The starting design is a nanobody that sits against a DUF5659 domain-containing protein from Arcobacteraceae, gripping it with all three CDR loops.

Target sequence: MNNKTTHLINILTQLLDGKKLSSIDIRASNSNQYFCTIKNNGIELIEVIKPNLTNRGYHLERRLNLSDDNLKKAKQYLDKLKGIV

Starting design: QVQLVESGGGSVQAGGSLRLSCAASGYTSSIYITGWFRQAPGKEREGVAALNLLTGKPYYADSVKGRFTVSLDNAKNTVYLQMNSLKPEDTALYYCAAATNIYGRKLDPGNYDYWGQGTQVTVSA

A model of the two together, with the target as the first chain:
Amino acid sequence: MNNKTTHLINILTQLLDGKKLSSIDIRASNSNQYFCTIKNNGIELIEVIKPNLTNRGYHLERRLNLSDDNLKKAKQYLDKLKGIV
Amino acid sequence: QVQLVESGGGSVQAGGSLRLSCAASGYTSSIYITGWFRQAPGKEREGVAALNLLTGKPYYADSVKGRFTVSLDNAKNTVYLQMNSLKPEDTALYYCAAATNIYGRKLDPGNYDYWGQGTQVTVSA
Repeated sequence: MNNKTTHLINILTQLLDGKKLSSIDIRASNSNQYFCTIKNNGIELIEVIKPNLTNRGYHLERRLNLSDDNLKKAKQYLDKLKGIV
Repeated sequence: QVQLVESGGGSVQAGGSLRLSCAASGYTSSIYITGWFRQAPGKEREGVAALNLLTGKPYYADSVKGRFTVSLDNAKNTVYLQMNSLKPEDTALYYCAAATNIYGRKLDPGNYDYWGQGTQVTVSA
């Protein structure tokens, strides 16, 4: 299992646990690519611009759209990623 | 539209084991989280264990970690709570619960939509 697949599994698992995530929560360089990959697989993310608490910059906070269709698509993609084992 | 039926309760001596079952029926396709709760006389209902059915991630109260295990049999639509090394303080009415929402703390009873009738567990010294 490669590093990209491991990061995607970790991110999807946290999103399916109801967590809100941003690029600063992910222990990987250029972690926005993983959120893009998830969206490109047909999974809807709700993205909210949040100010940084320690500087004047901003970051995107992401969570899953909660529709049953979207949750099932996210689970199906997670299962596909894990089935590569 | 979802029914939950617990079974497997009873009386055991301290150090013993029990396995609780929670059979789900009805329109279960939108159940994403299952939980086990317990209530002793004179106390508030407290979360014991939970399972995220989308990810397979379990959750446990600190008081039961290492002794209790939650699991799922998908084919039977049944969730189990294996309780090992039981103590008298585990004596309570145990409830199965189910949630249609993935948000919120998993051991918080306020986040659950469907509840079973409860099954009694009594642990004697």

CDR1 hydrogen-bonds to D68 on a target helix. CDR2 covers the target's helical T13, L16 and D17 and reaches K75, while CDR3 lies over its L16, G18, L66 and L71 and reaches R63 on a strand. Numbering is sequential along each chain, not by an antibody scheme.

All structures and effects here come from structure prediction, not measurement. Each design is built on and compared with the reference, the best so far, which is initially the starting design.

## Design 1: S29G

S29G removes a CDR1 side chain that just grazes the target's K72. Predicted affinity is about the same. G29 hydrogen-bonds to K72 through its backbone, while the binder's Y103 loses its hydrogen bond to the target's R63. The serine side chain seems dispensable.

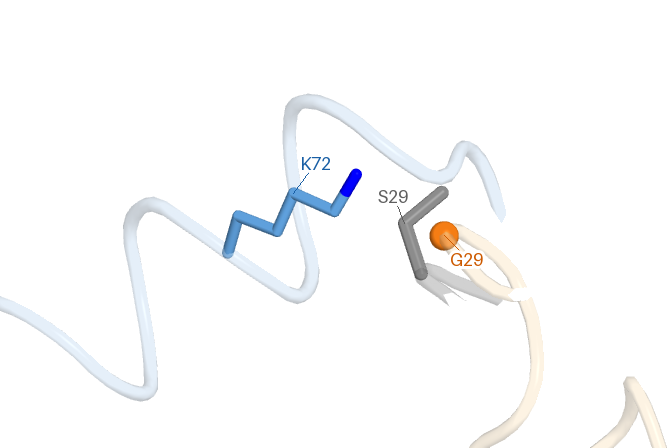
S29G near the target's K72, with the old side chain in gray, the new one in orange and target residues in blue. Here and below, any dashes link polar atoms that lie close in one sampled model; some don't hold up in repeat predictions, and the text doesn't count them.

## Design 2: L53V and T55E

Both mutations are in CDR2, where L53 brushes the target's K75 and T55 rests on its T13 and L16. This is a far poorer predicted binder, with no reliable pose. Glutamate may be unwelcome beside the target's greasy L16 and acidic D17, but the valine could also be responsible.

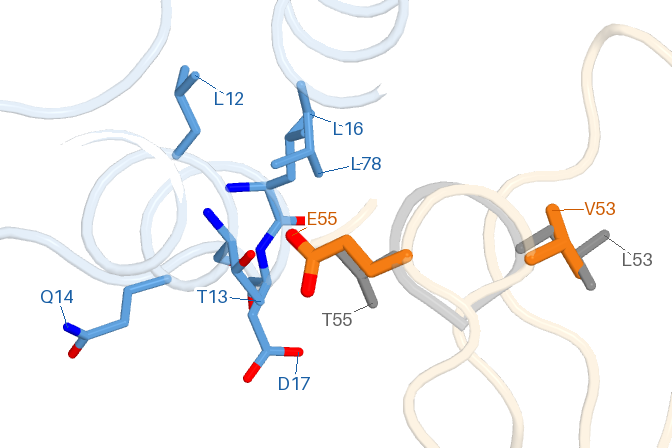
L53V and T55E laid onto the reference pose, near the target's T13, L16, D17 and L78.

## Design 3: I102R and Y103F

In CDR3, I102 nestles among the target's L16, G18, L66 and L71, and Y103 lies on G18 and L66 and hydrogen-bonds to R63. With I102R and Y103F, computed binding goes down sharply, and the model cannot place the nanobody with confidence. Burying a charge among leucines is a plausible cause, though the lost tyrosine hydroxyl is not tested separately.

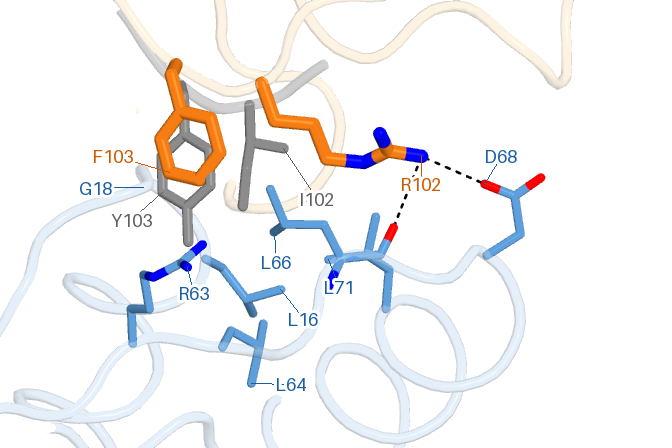
I102R and Y103F with the target's L16, G18, R63, L66 and L71.

## Design 4: L54I and Y103R

L54I reshapes a CDR2 residue lying against the target's L16 and K75, and Y103R replaces the tyrosine that touches G18, L66 and R63. Predicted affinity falls. I54 keeps the leucine's partners, but R103 leaves G18 and L66 and presses against the target's R63. Repulsion between the arginines is the likelier explanation, although the isoleucine may contribute.

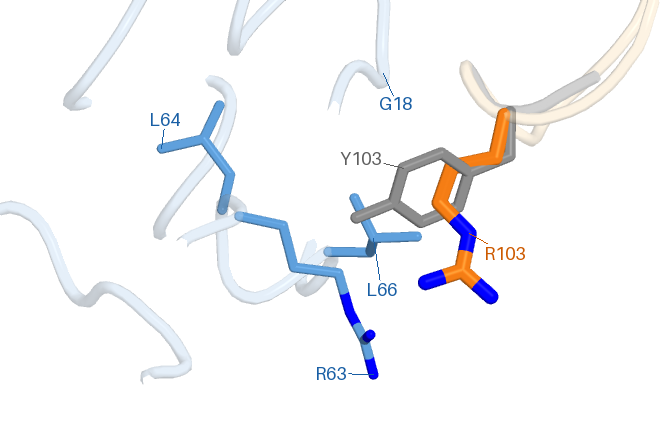
Y103R with the target's G18, R63, L64 and L66.

## Design 5: S30D and Y32H

These CDR1 mutations replace S30 and Y32, which both hydrogen-bond to the target's D68; Y32 also leans on L71. The result is a poorer predicted binder. H32 preserves the tyrosine's contacts, whereas D30 trades a hydrogen bond for a negative charge against D68, which probably hurts. The binder's Y103 also loses its bond to R63, and neither mutation can be blamed alone.

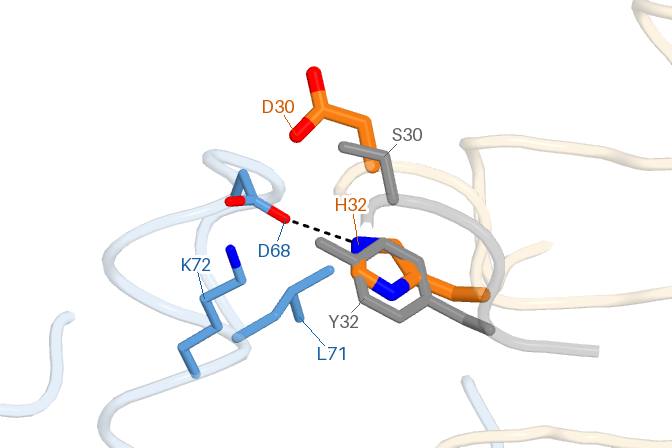
S30D and Y32H with the target's D68, L71 and K72.

## Design 6: N52L

N52 in CDR2 hydrogen-bonds to the backbone of the target's L16. With N52L, computed binding goes down. The leucine cannot make that bond and settles against the target's D17. The binder's Y32 gains packing on D68, but its L54 slips off L16, T55 leaves T13 and Y103 loses its bond to R63. The asparagine appears to hold the loop in position.

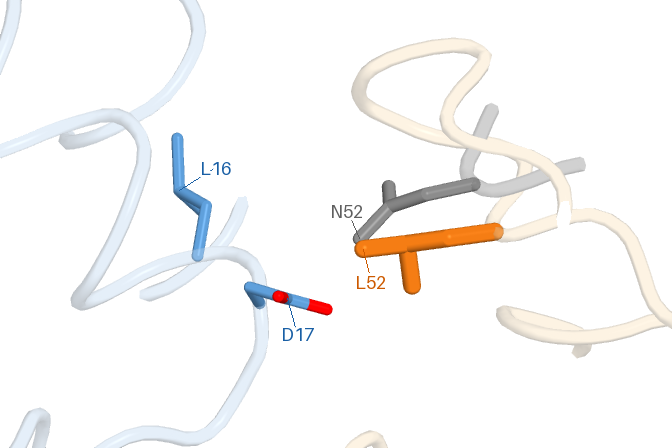
N52L with the target's L16 and D17.

## Design 7: L54F

L54F puts an aromatic ring where the CDR2 leucine meets the target's L16 and K75. Predicted affinity falls steeply, and no dependable pose emerges. Phenylalanine is hydrophobic too, so the trouble is probably size or shape: the space may not accept a rigid ring.

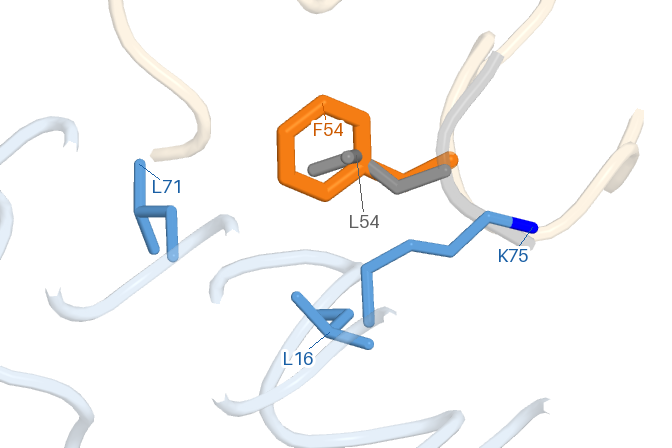
L54F with the target's L16, L71 and K75.

## Design 8: Y32E and L53Q

Y32E replaces the CDR1 tyrosine touching the target's D68 and L71, and L53Q replaces the CDR2 leucine that skims K75. The pair makes a much poorer predicted binder, without a trustworthy pose. Glutamate would remove a ring from L71 and bring like charge toward D68. However, both designs that alter L53 fare badly, so that leucine may matter more than its light contact suggests.

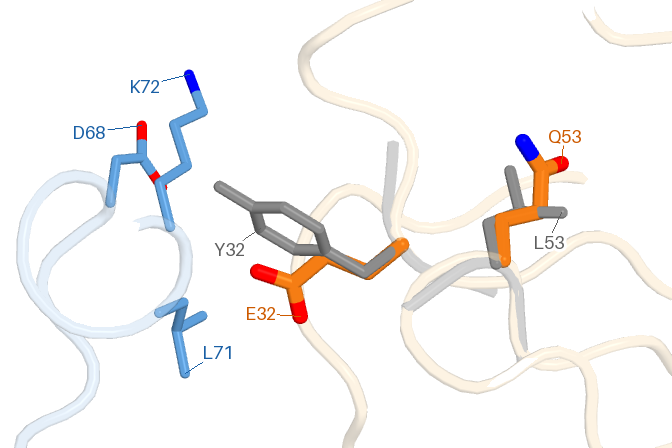
Y32E and L53Q laid onto the reference pose, near the target's D68, L71 and K72.

## Design 9: Y103W

Y103W enlarges the CDR3 ring that covers the target's G18 and L66 and hydrogen-bonds to R63. Computed binding holds roughly level. Tryptophan lies against all of these residues without the hydrogen bond, suggesting that there is room here and that the bond is replaceable.

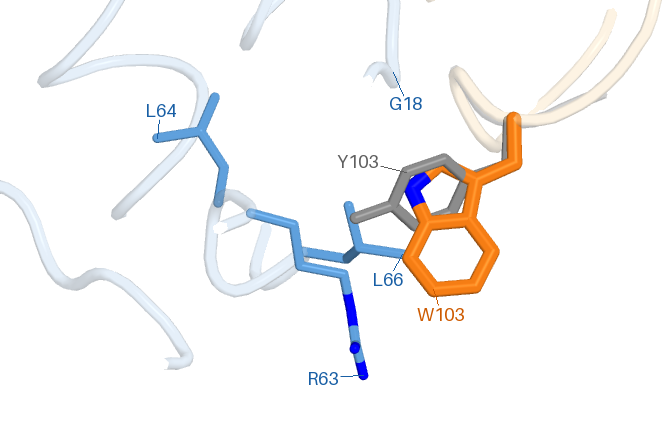
Y103W with the target's G18, R63, L64 and L66.

## Design 10: K106H

K106H changes a CDR3 lysine that forms a salt bridge with the target's D17 and hydrogen-bonds to its backbone. Predicted affinity hardly moves. H106 still hydrogen-bonds to D17, though its own salt bridge and that of the binder's K57 are gone. A polar partner may be enough here.

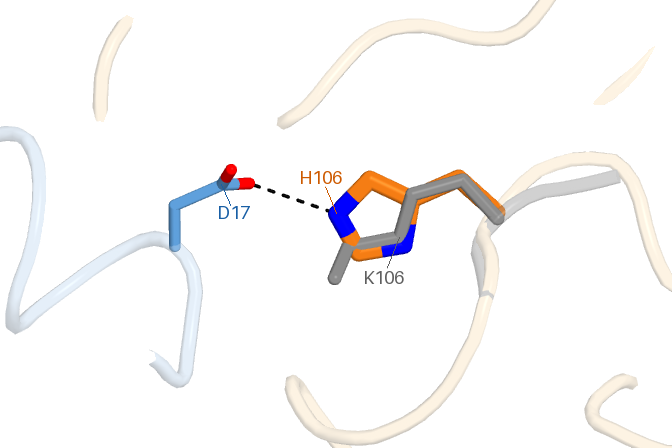
K106H with the target's D17.

## Design 11: N52P

N52P swaps the CDR2 asparagine bonded to the backbone of the target's L16 for proline. This design is a poorer predicted binder. P52 only grazes the target's D17. The binder's T55 gains contact with D17, but its K57 loses the salt bridge there and S30 lets go of D68. Again, losing the backbone bond seems to unsettle other contacts.

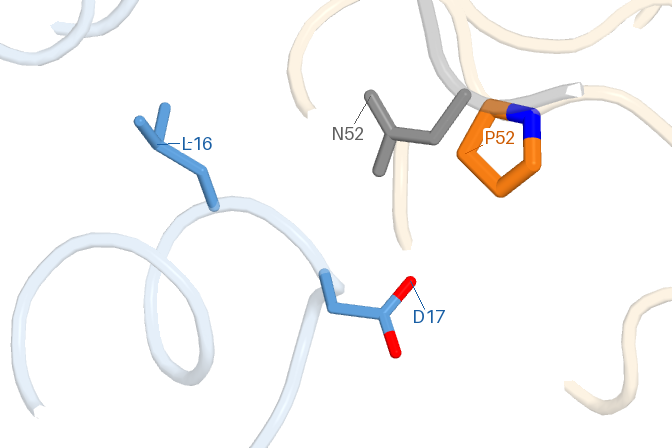
N52P with the target's L16 and D17.

## Design 12: P109A

P109A alters a CDR3 proline with no lasting contact to the target. Computed binding is essentially unchanged. Alanine makes no steady contact either, and the loop apparently manages without proline's rigidity.

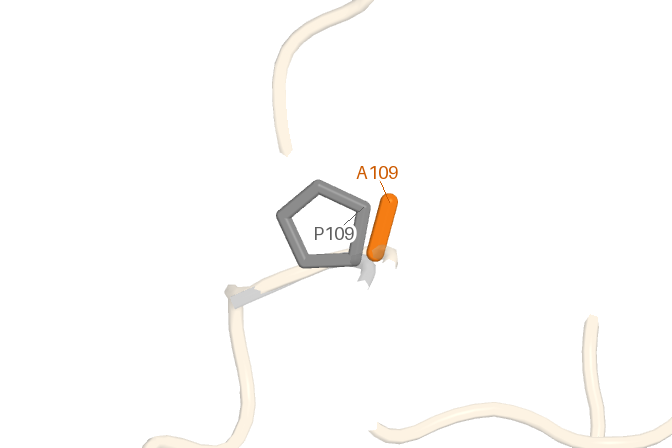
P109A, with no target residue close enough to draw.

## Design 13: T55I

T55I replaces the CDR2 threonine resting on the target's T13 and L16. Predicted affinity rises, and this design becomes the reference. I55 keeps those contacts and extends to D17. Isoleucine is branched like threonine but larger and nonpolar, so it probably covers this helix surface better. The gain comes even though the binder's Y103 loses its hydrogen bond to R63 and K106 its salt bridge to D17.

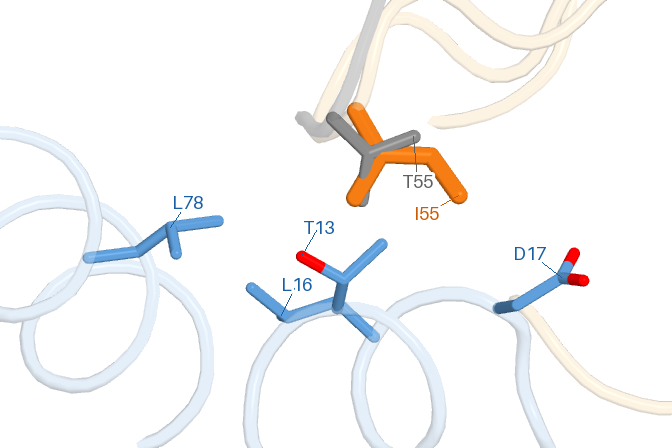
T55I with the target's T13, L16, D17 and L78.

## Design 14: S29A

S29A removes the hydroxyl from the CDR1 serine at the edge of the target's K72. The design is neither a clearly better nor a clearly poorer predicted binder, so the reference stays. Alanine touches K72 just as lightly, and this position seems indifferent among the small residues tried.

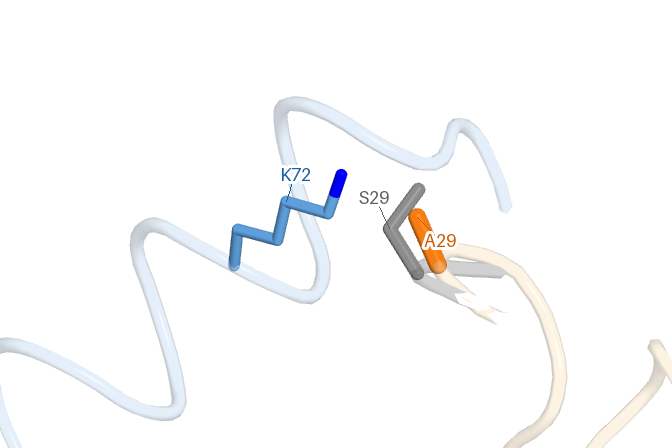
S29A with the target's K72.

## Design 15: T100S and R105E

T100S and R105E change CDR3 residues that have no steady contact with the target. Computed binding goes up, and both mutations join T55I in the reference. Neither new residue makes a steady contact, so the interface does not explain the gain. Loop shape or overall charge could be involved, and the credit cannot be divided.

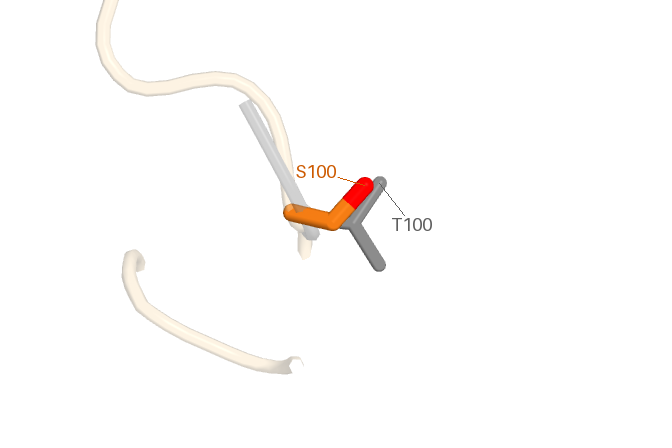
T100S, with no target residue close enough to draw.

## Design 16: I55T

I55T restores threonine in CDR2, where isoleucine touches the target's T13, L16 and D17. Predicted affinity falls, and I55 is kept. Threonine holds T13 and L16 but no longer reaches D17, supporting the idea that the larger nonpolar side chain helps in this background too.

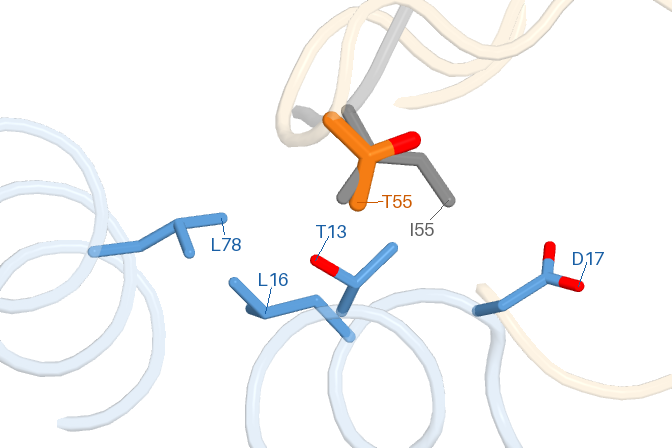
I55T with the target's T13, L16, D17 and L78.

## Design 17: Y103E

In the current reference, Y103 of CDR3 lies against the target's G18, R63 and L66 and hydrogen-bonds to the backbone of L64. Y103E gives a better predicted binder and is carried forward. Glutamate keeps the packing on G18 and L66 and forms a salt bridge with R63. Charge pairing likely explains the gain, consistent with tryptophan changing little and the arginine design doing worse.

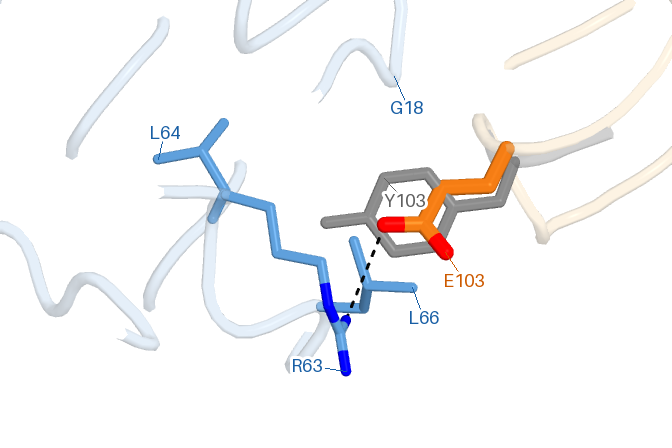
Y103E with the target's G18, R63, L64 and L66.

## Design 18: N52Y

N52Y places a large ring where the CDR2 asparagine hydrogen-bonds to the backbone of the target's L16. Computed binding goes down a long way, and the pose becomes uncertain. Tyrosine probably both forfeits that bond and crowds the site.

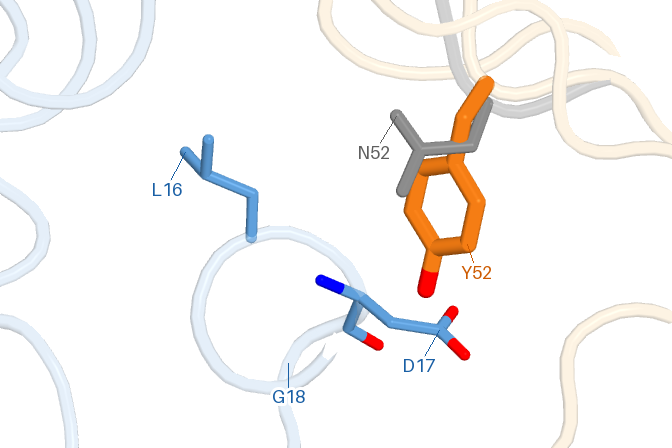
N52Y laid onto the reference pose, near the target's L16, D17 and G18.

## What this target wants

The best design is design 17, carrying T55I, T100S, Y103E and R105E. It is a far better predicted binder than the start, with a confidently modelled interface.

Final design: QVQLVESGGGSVQAGGSLRLSCAASGYTSSIYITGWFRQAPGKEREGVAALNLLIGKPYYADSVKGRFTVSLDNAKNTVYLQMNSLKPEDTALYYCAAASNIEGEKLDPGNYDYWGQGTQVTVSA

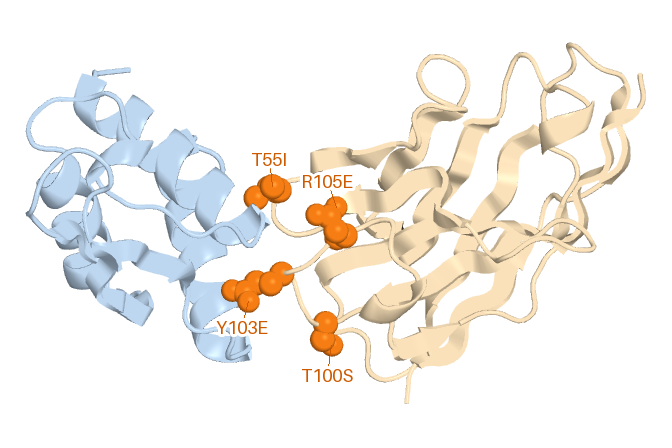
The whole final complex, with the target in pale blue, the binder in pale orange and side chains that differ from the start as orange spheres.

The predictions favor a nonpolar center. The binder's I55 covers the target's T13 and L16, its L54 lies against K75, and its I102 sits among L16, L66 and L71, although the case for I102 rests on a paired mutation.

Around that center, they favor matched polar partners: asparagine at binder position 52 for the target's L16 backbone, glutamate at 103 for R63, and hydrogen-bond donors at 30 and 32 for D68. The binder's K57, Y59 and K106 surround the target's D17, with histidine tolerated at 106. Positions 29 and 109 accept the small residues tried, and S100 with E105 helps for reasons the contacts leave open.

The predictions argue against replacing the binder's N52 or putting phenylalanine at 54. More tentatively, since these mutations came in pairs, they discourage altering L53, placing acids at 30, 32 or 55, and placing arginine at 102 or 103.